We began with an antibody Fv set against an SRPBCC domain-containing protein from Bacteroidota.

The target: MFQIFHDVDIKASASDIYKMITTEEGLNIWWTTKSSGTPQINQQYNFYFTDDYDWYARVIDCETDKFINFKLEKADKDWISTSLKFEIIPKDTTTNMLRFEHIGWKQANDHFRRTNFCWGQYLAIMKKWLEK

The starting design: VH: EVQLQESGPSLVKPSQTLSLTCSVTGDSIKNFAWSWIRKFPGNKLEYMGYIQDERVIYYHPSLKSRISITRDTSKNQYYLQLNSVTTEDTATYYCARLLPDYWGQGTSVTVSS VL: DIVLTQSPATLSVTPGDSVSLSCRASQSVSLLLHWYQQKSHESPRLLIKYRRQLASGIPSRFSGSGSGTDFTLSINSVETEDFGMYFCQQIIVDPFTFGGGTKLEIK

A model of the two together, with the target as the first chain:
């Protein structure tokens, strides 16, 4: 089993980071083209990128301003079996660390390697937006 | 409100192909991924594979050379085909929704000469 | 494949007893573990999803706990309708393997 990990320091409040990960407006800034969902256990999110990449995930655990975990329920072949974990860890009075995990990959194939890089790029977009 | 119903033969001879149908009501099969699971004598459960759509299909590695899972969205059905069966394939076969929250009734299949 | 080991294999109890069933994984499955009940001549039914969330229609006497490699299903005050087989399943990575089961039977 293979996993993707990223730790990103962000000079922003836990609430602002959490909103970027959990709201339609936030997700559409750094990751999705369109989205919907509510950060409550057992609620389903839509992550829309294109008509061919119209994905769904379920909130399997969450706590406001602290973390949210998603289980993919509709996605491509490599993602459908996987889970996303976002955790916000206080670092100091102005900075929180976003700990990201993408777990449940069966293989370290080309898609895994590309996804690992793409996550770094997307999380950097979120960081840059929040720090401006 | 989602219901799944298996249908197919209860007896299959060794070396033949087992073909099963799952009929789904209460939801469109386009909305989820759908799986086949079997229970062997002795209460061992095996996750055989799933289909989301024609581009996203998973097969258990031990079955990969002889299993096929397909669907027909116009009939709201999906199918299991297991080639070259042996007596070790004797089991109760279930259709189920992906991880699964809904299970069919199960259909008992015996492989014997 | 991730191996799930359930214990005990059989548990004989009197209605009203409280019991705990164990599921141990060969490697961490995080919180990604489901529990199923299967009564005689019925198909399995989802009891607990994601280690601790009750499935729809499941009575509150059922609960789940654990994380990583060690998980527990608890039944507070067993009722006569609870006798049957109990299975755990990991859903962290395919193949989504099941445990060998625990039979809960009347003493």
């Amino acid at each position: 089993m293979f996993q993707i990990f990223h730790d990103v320091d962000i000079k922003a409040s836990a609430s602002d980071i959490y909103k970027m990960i959990t709201t339609e407006e936030g997700l559409n800034i750094w990751w999705t083209t369109k989205s919907s969902g509510t950060p409550q256990i057992n609620q389903q999110y839509n992550f829309y990128f294109t008509d061919d990449y119209d994905w769904y995930a379920r909130v399997i655990d969450c706590e406001t301003d602290k973390f949210i975990n998603f289980k993919l329920e509709k996605a491509d072949k490599d993602w459908i079996s996987t889970s996303l974990k976002f955790e916000i860890i206080p670092k100091d009075t102005t900075t929180n660390m976003l700990r990201f995990e993408h777990i449940g990959w069966k293989q370290a194939n080309d898609h895994f390697r590309r996804t690992n890089f793409c996550w770094g790029q997307y999380l950097a977009i979120m960081k840059k937006w929040l720090e401006k | 409100e989602v219901q799944l119903q298996e249908s197919g033969p209860s007896l299959v001879k060794p070396s033949q192909t087992l073909s099963l149908t799952c009929s789904v009501t209460g939801d469109s099969i386009k909305n989820f991924a759908w799986s086949w699971i079997r229970k062997f004598p002795g209460n061992k459960l095996e996750y055989m594979g799933y289909i989301q759509d024609e581009r996203v299909i998973y097969y258990h590695p031990s079955l990969k050379s002889r299993i096929s899972i397909t669907r027909d969205t116009s009939k709201n059905q999906y199918y299991l085909q297991l080639n070259s069966v042996t007596t070790e394939d004797t089991a109760t076969y279930y259709c189920a929704r992906l991880l699964p929250d809904y299970w069919g009734q199960g259909t008992s299949v015996t492989v014997s000469s | 494949d991730i191996v799930l080991t359930q214990s005990p294999a059989t548990l004989s109890v009197t209605p009203g007893d409280s019991v705990s069933l164990s599921c141990r994984a060969s490697q961490s499955v995080s919180l990604l573990l489901h529990w199923y009940q299967q009564k005689s001549h019925e198909s399995p039914r989802l009891l607990i999803k994601y280690r601790r969330q009750l499935a729809s229609g499941i009575p509150s006497r059922f609960s789940g706990s654990g994380s990583g490699t060690d998980f527990t299903l608890s039944i507070n005050s067993v009722e006569t309708e609870d006798f049957g087989m109990y299975f755990c399943q990991q859903i962290i990575v395919d193949p989504f393997t099941f445990g060998g089961g625990t039979k809960l039977e009347i003493k």

Numbering runs sequentially along each chain. Antibody residues are marked heavy or light, and all others belong to the target. Every structure and binding effect here was a computed estimate that experiments would have to confirm.

The antibody lay across several strands and their adjoining loops. Heavy CDR-H2 covered Lys74 through Lys77 and Ile80, while CDR-H3 reached Lys71 and Ile80. Light CDR-L2 met Ile60 and Asp61, and CDR-L3 touched Met1, Lys71, Ser81 and Lys106. This was our first baseline.

## Round 1: heavy 56

We changed heavy valine 56 to aspartate in CDR-H2, where valine rested against Asp76 and Lys77. Introduced into the baseline, this produced a large predicted loss in binding. No reliable pose emerged, perhaps because the new negative charge repelled Asp76. Valine stayed.

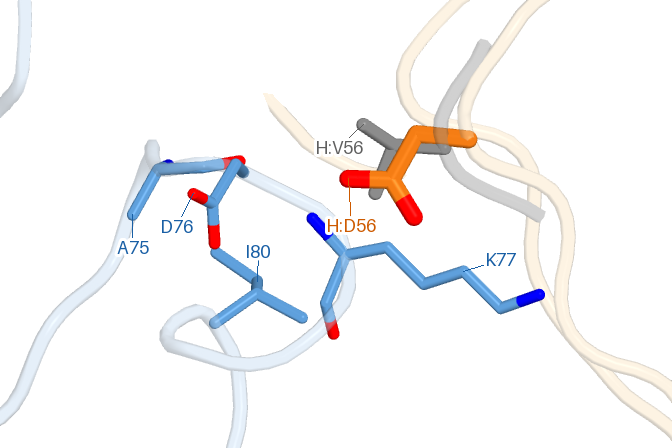
Heavy valine 56 to aspartate near Asp76 and Lys77, with the old side chain gray, the new one orange and target residues blue. Each close-up shows one of several predicted models, with close polar atoms joined by dashes; only those that persist from model to model count as bonds in the text.

## Round 2: light 31

Next came light leucine 31 to glutamine in CDR-L1, where leucine grazed Asp61 and Asn69. Grafting it onto the baseline improved the modelled grip, so we kept it. Glutamine also only grazed those residues, but neighboring light Ser30 gained a hydrogen bond to Lys85. An amide probably suited this polar edge better than a hydrocarbon.

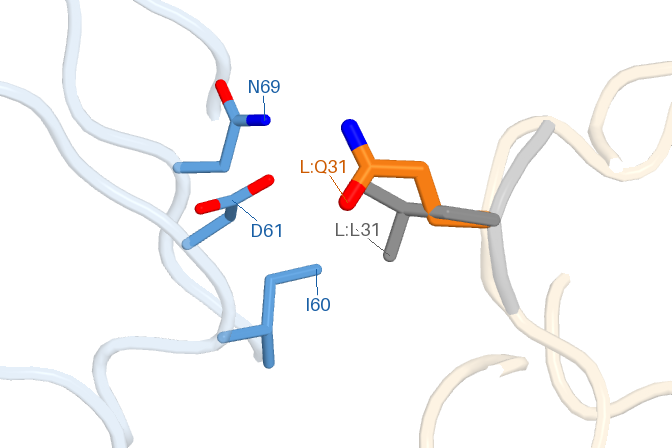
Light leucine 31 to glutamine near Asp61 and Asn69.

## Round 3: heavy 52

We tried heavy glutamine 52 to alanine in CDR-H2. Glutamine lay against Lys74 and hydrogen-bonded to the Ala75 backbone. The predicted consequence was greatly weakened binding, and we discarded the change. The complex had no dependable pose, suggesting that glutamine's reach and amide anchored this loop.

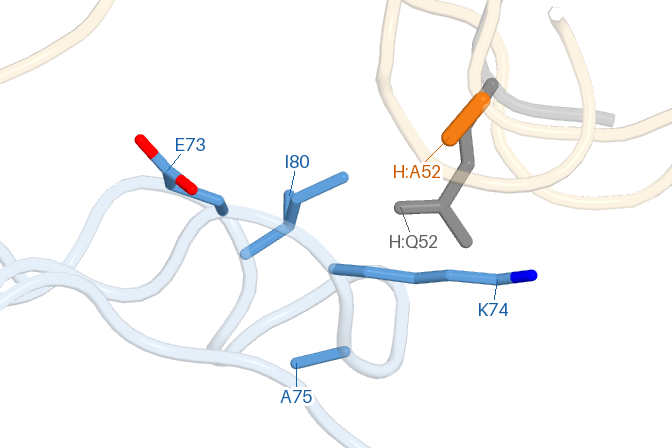
Heavy glutamine 52 to alanine near Lys74 and Ala75.

## Round 4: heavy 99

In CDR-H3 we changed heavy leucine 99 to phenylalanine, at a position leaning on Lys71. This produced a large gain in computed binding and became the baseline. Phenylalanine held the Lys71 contact, heavy Leu98 reached Glu73, and light Gln31 met Ile60 and hydrogen-bonded to Asn69. The flat ring plausibly covered lysine's hydrocarbon stem better.

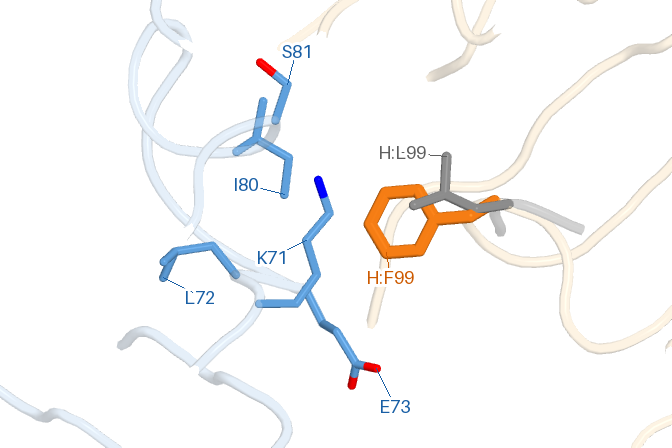
Heavy leucine 99 to phenylalanine near Lys71 and Glu73.

## Round 5: both chains

This round combined heavy phenylalanine 32 to tyrosine, heavy tyrosine 50 to threonine, heavy leucine 98 to valine and light valine 93 to alanine. Heavy Phe32 and Leu98 had touched Glu73, heavy Tyr50 covered Ile80, and light Val93 met Met1, Gly104 and Lys106.

Grafting the set on sharply loosened the predicted grip, so we dropped it. No trustworthy pose remained. Shrinking several side chains may have stripped away packing, though we could blame none individually.

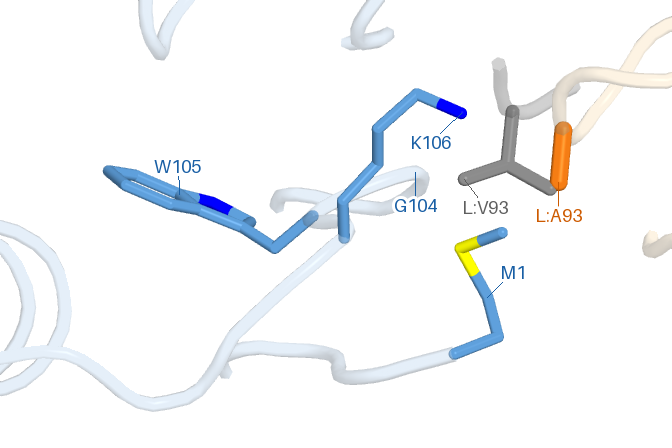
Light valine 93 to alanine near Met1, Gly104 and Lys106.

## Round 6: CDR-H3, CDR-L1 and CDR-L3

We combined heavy proline 100 to serine, light valine 29 to isoleucine, light isoleucine 91 to valine and light valine 93 to isoleucine. The first two positions had no lasting target contact. Light Ile91 bonded to Lys71 through its backbone, and light Val93 touched Met1, Gly104 and Lys106.

The computed consequence was strengthened binding, and all four went forward. Light Val91 kept the backbone bond, light Ile93 held Met1 and Lys106, and the heavy Lys30 backbone gained a hydrogen bond to Lys74. Packing slipped elsewhere, at Glu73, Ile60 and Ile103, so the contacts did not clearly explain the gain.

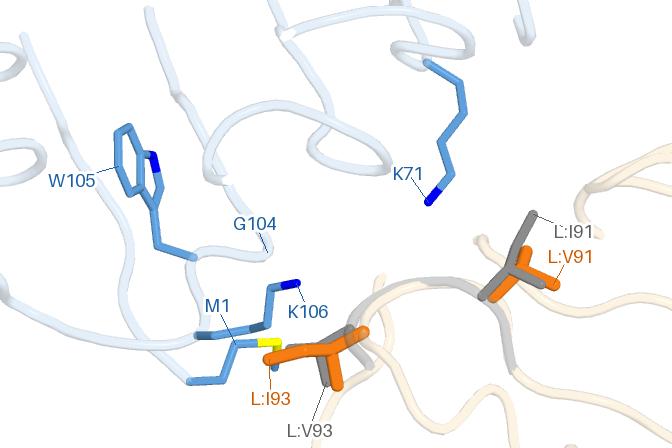
Light valine 93 to isoleucine and light isoleucine 91 to valine near Met1, Lys71 and Lys106.

## Round 7: heavy 56 and 58

We paired heavy valine 56 to arginine with heavy tyrosine 58 to serine. Valine contacted Asp76, Lys77 and Ile80, while tyrosine brushed Lys106. Introduced together, they produced a large predicted loss in binding and were rejected.

Arginine formed a salt bridge with Asp76 and a hydrogen bond to the Asp52 backbone, but gave up Ile80. Serine still brushed Lys106. The new bonds apparently could not offset the lost packing or the missing ring.

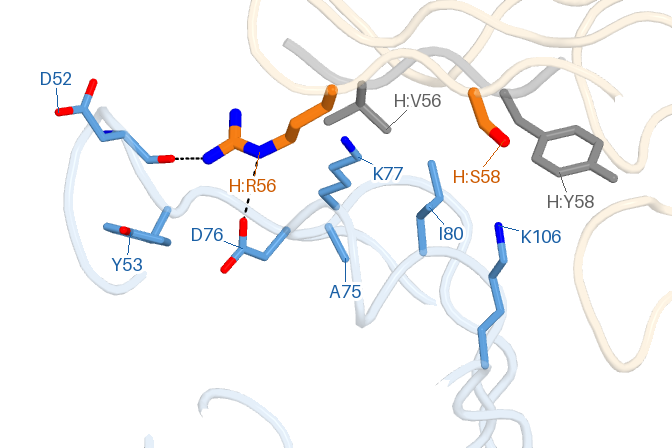
Heavy valine 56 to arginine and heavy tyrosine 58 to serine near Asp52, Asp76 and Lys106.

## Round 8: heavy 50 and 99

Heavy tyrosine 50 to phenylalanine came with heavy phenylalanine 99 to methionine. The old residues covered Ile80, and Lys71 and Ser81, respectively. Grafting the pair on greatly loosened the modelled grip, and the baseline stood.

Heavy Phe50 retained Ile80, but methionine lost Ser81. The heavy Lys30 bond also vanished, although light Ile92 regained Ile103. A ring preference at heavy 99 would fit round 4, but the missing tyrosine hydroxyl could also have mattered.

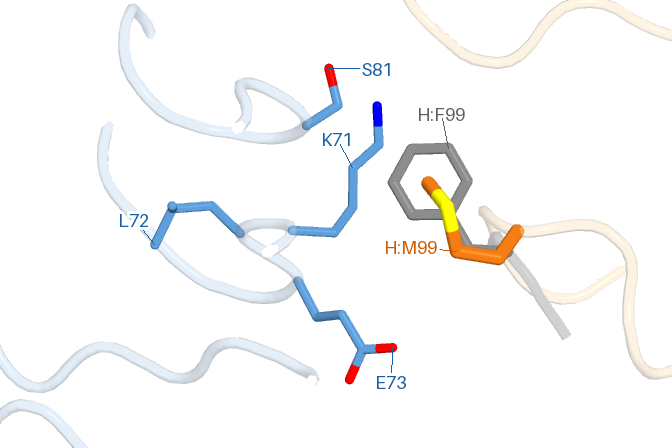
Heavy phenylalanine 99 to methionine near Lys71 and Ser81.

## Round 9: heavy 56 and light 30

We tried heavy valine 56 to isoleucine with light serine 30 to alanine. Valine sat against Asp76, Lys77 and Ile80, and serine skimmed Lys85 and Ile103. The predicted consequence was much weaker binding, so neither stayed.

Isoleucine lost Ile80, which heavy Gln52 picked up. Alanine lost Lys85, and light Gln53 lost its bond to the Ile60 backbone. Either extra bulk or the missing hydroxyl might have been responsible.

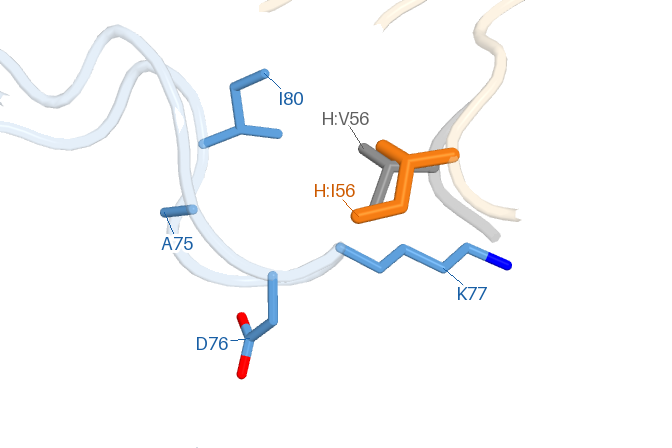
Heavy valine 56 to isoleucine near Asp76, Lys77 and Ile80.

## Round 10: light 32

We changed light leucine 32 to isoleucine in CDR-L1, where leucine loosely bordered Ile60, Lys71, Ser83 and Ile103. This produced essentially no net change in computed binding, and leucine stayed. Isoleucine settled against Ile60, and the heavy chain added contacts with Ile80 and Glu73. Reshaping the hydrocarbon seemed to offer little here.

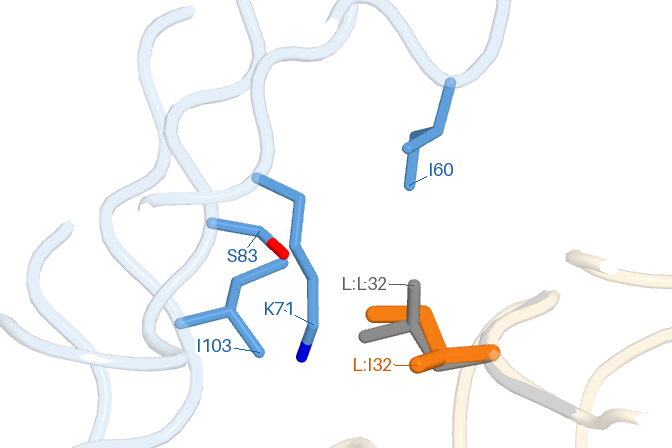
Light leucine 32 to isoleucine near Ile60, Lys71 and Ser83.

## Round 11: heavy 31 and light 92

Heavy asparagine 31 to aspartate accompanied light isoleucine 92 to threonine. Asparagine grazed Lys74, and isoleucine rested on Met1. Grafting them on loosened the predicted grip, and we kept neither. Both contacts persisted, with no salt bridge from aspartate. Threonine may have offered Met1 less hydrophobic surface, but the cause remained uncertain.

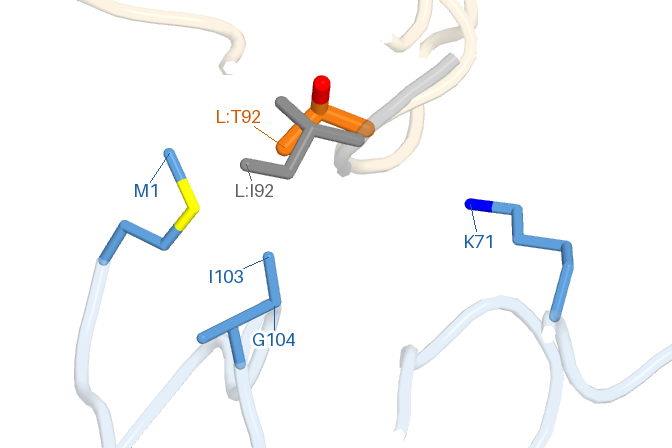
Light isoleucine 92 to threonine near Met1 and Ile103.

## Round 12: heavy 32 and light 52

We paired heavy phenylalanine 32 to proline with light arginine 52 to histidine. Phenylalanine, in CDR-H1, now brushed Gln44 and Arg58, while arginine formed a salt bridge with Asp61. The modelled consequence was severely weakened binding, and the baseline held.

The pose shifted, with proline touching Cys118 and bonding to Arg114 through its backbone. Histidine made no stable contact, and hydrogen bonds to Lys74 and Ile60 disappeared. Losing the charge pair or reshaping the loop could each have displaced the antibody.

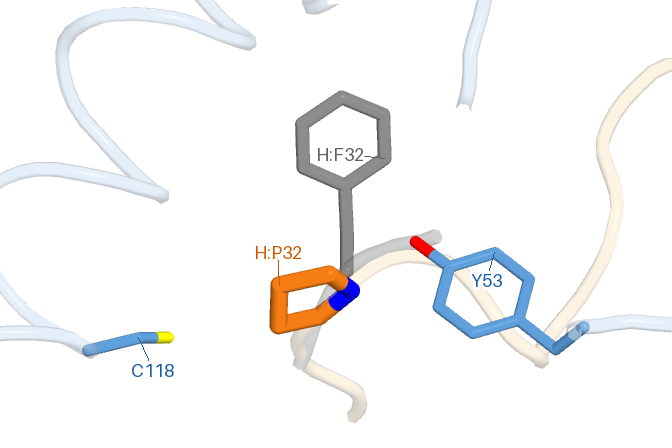
Heavy phenylalanine 32 to proline near Tyr53 and Cys118, with the old binder laid onto the new pose.

## Round 13: light 32 and 96

We tried light leucine 32 to glutamine with light phenylalanine 96 to glutamine. Leucine had skimmed Ile60, Lys71, Ser83 and Ile103, and phenylalanine covered Ser81. Introduced together, they produced a predicted gain in binding and became the baseline.

Light Gln32 lay against Ile60 and Lys71 and hydrogen-bonded to Lys71 and Ser83, while light Gln96 made no lasting contact. Packing also grew at Ile80, Lys106 and Asp61. The amide at light 32 could bond where leucine and isoleucine could not, a plausible explanation that we never tested alone.

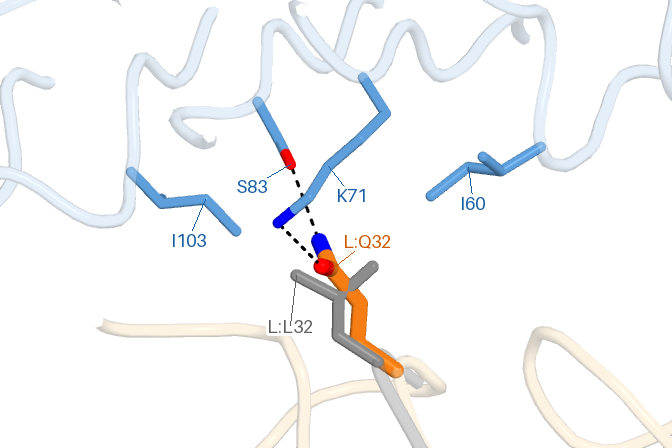
Light leucine 32 to glutamine near Ile60, Lys71 and Ser83.

## Round 14: heavy 30

We changed heavy lysine 30 to arginine in CDR-H1, where lysine just reached Lys74. Grafting it on left the computed grip about the same, so lysine remained. Arginine bonded to Lys74 through its backbone, as lysine had earlier, suggesting that the choice of basic side chain mattered little.

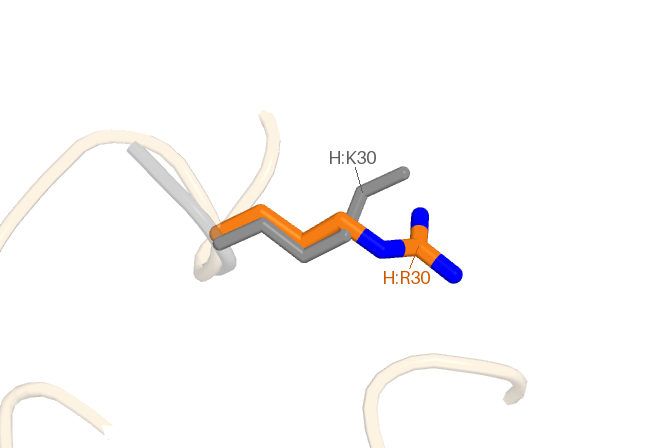
Heavy lysine 30 to arginine, with no target residue close enough to draw.

## Round 15: light 91 and 93

In CDR-L3 we combined light valine 91 to phenylalanine with light isoleucine 93 to methionine. Valine's backbone bonded to Lys71, and isoleucine touched Met1, Gly104 and Lys106. The predicted consequence was far weaker binding, and we discarded both.

Phenylalanine kept the bond and added packing on Lys71, but methionine retained only Met1. Heavy Tyr58 lost Lys106, and light framework residue Lys49 lost its hydrogen bond to Asn42. This loop may have needed compact, branched side chains.

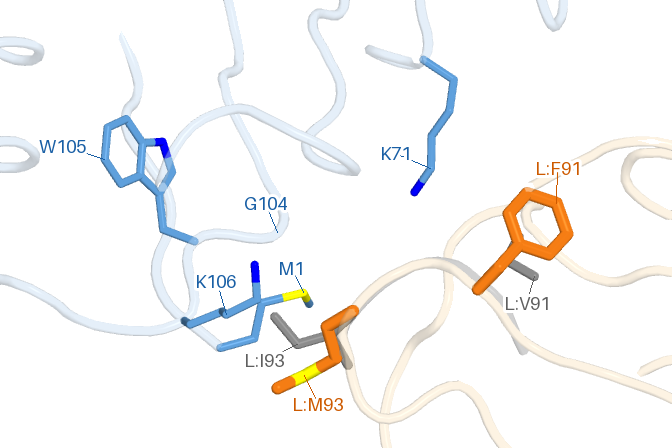
Light valine 91 to phenylalanine and light isoleucine 93 to methionine near Met1, Lys71 and Lys106.

## Round 16: heavy 56 and light 53

We paired heavy valine 56 to threonine with light glutamine 53 to asparagine. Valine contacted Asp76, Lys77 and Ile80, while glutamine touched Ile41 and bonded to the Ile60 backbone. They produced little net change in modelled binding, and the baseline stayed. Asparagine preserved glutamine's contacts, and threonine kept Lys77 and Ile80, probably because it resembled valine in shape.

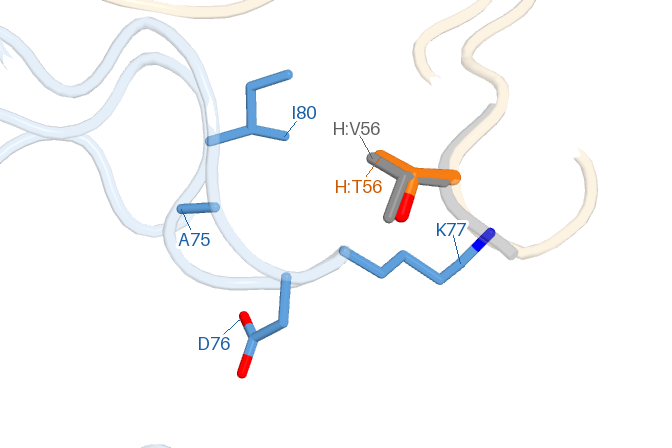
Heavy valine 56 to threonine near Lys77 and Ile80.

## What the predictions favored

The best design came from round 13, with predicted binding far better than the start and a confidently modelled interface. It carried heavy Phe99 and Ser100, and light Ile29, Gln31, Gln32, Val91, Ile93 and Gln96.

The final design: VH: EVQLQESGPSLVKPSQTLSLTCSVTGDSIKNFAWSWIRKFPGNKLEYMGYIQDERVIYYHPSLKSRISITRDTSKNQYYLQLNSVTTEDTATYYCARLFSDYWGQGTSVTVSS VL: DIVLTQSPATLSVTPGDSVSLSCRASQSISQQLHWYQQKSHESPRLLIKYRRQLASGIPSRFSGSGSGTDFTLSINSVETEDFGMYFCQQVIIDPQTFGGGTKLEIK

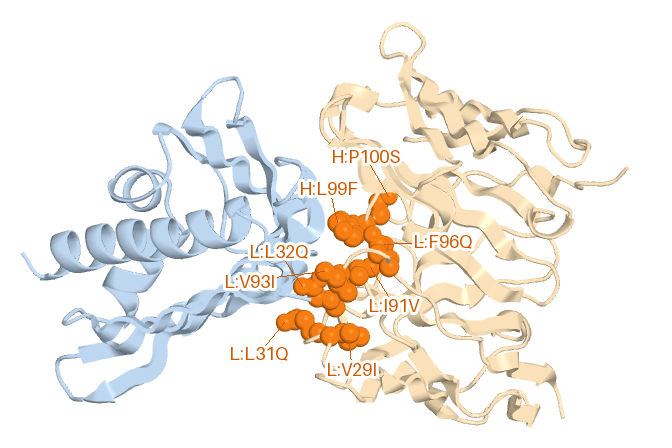
The final complex, with the target pale blue, the binder pale orange and side chains that differ from the start as orange spheres.

The predictions favored surrounding Lys71 with an aromatic ring at heavy 99, an amide at light 32 and a backbone hydrogen bond from light 91. Around Lys74 to Ile80, they favored glutamine at heavy 52, a small uncharged branch at heavy 56, and packing from heavy Tyr50 and Leu98.

Asp61 was served by light Gln31 and salt bridges from light Arg51 and Arg52. Branched hydrophobic residues at light 92 and 93 covered Met1, while light Asp94 paired with Lys106.

The clearest things to avoid were shortening heavy 52 and placing aspartate at heavy 56. Combined changes also cautioned against enlarging heavy 56 or light 91, removing the ring at heavy 99, and giving up the charge at light 52.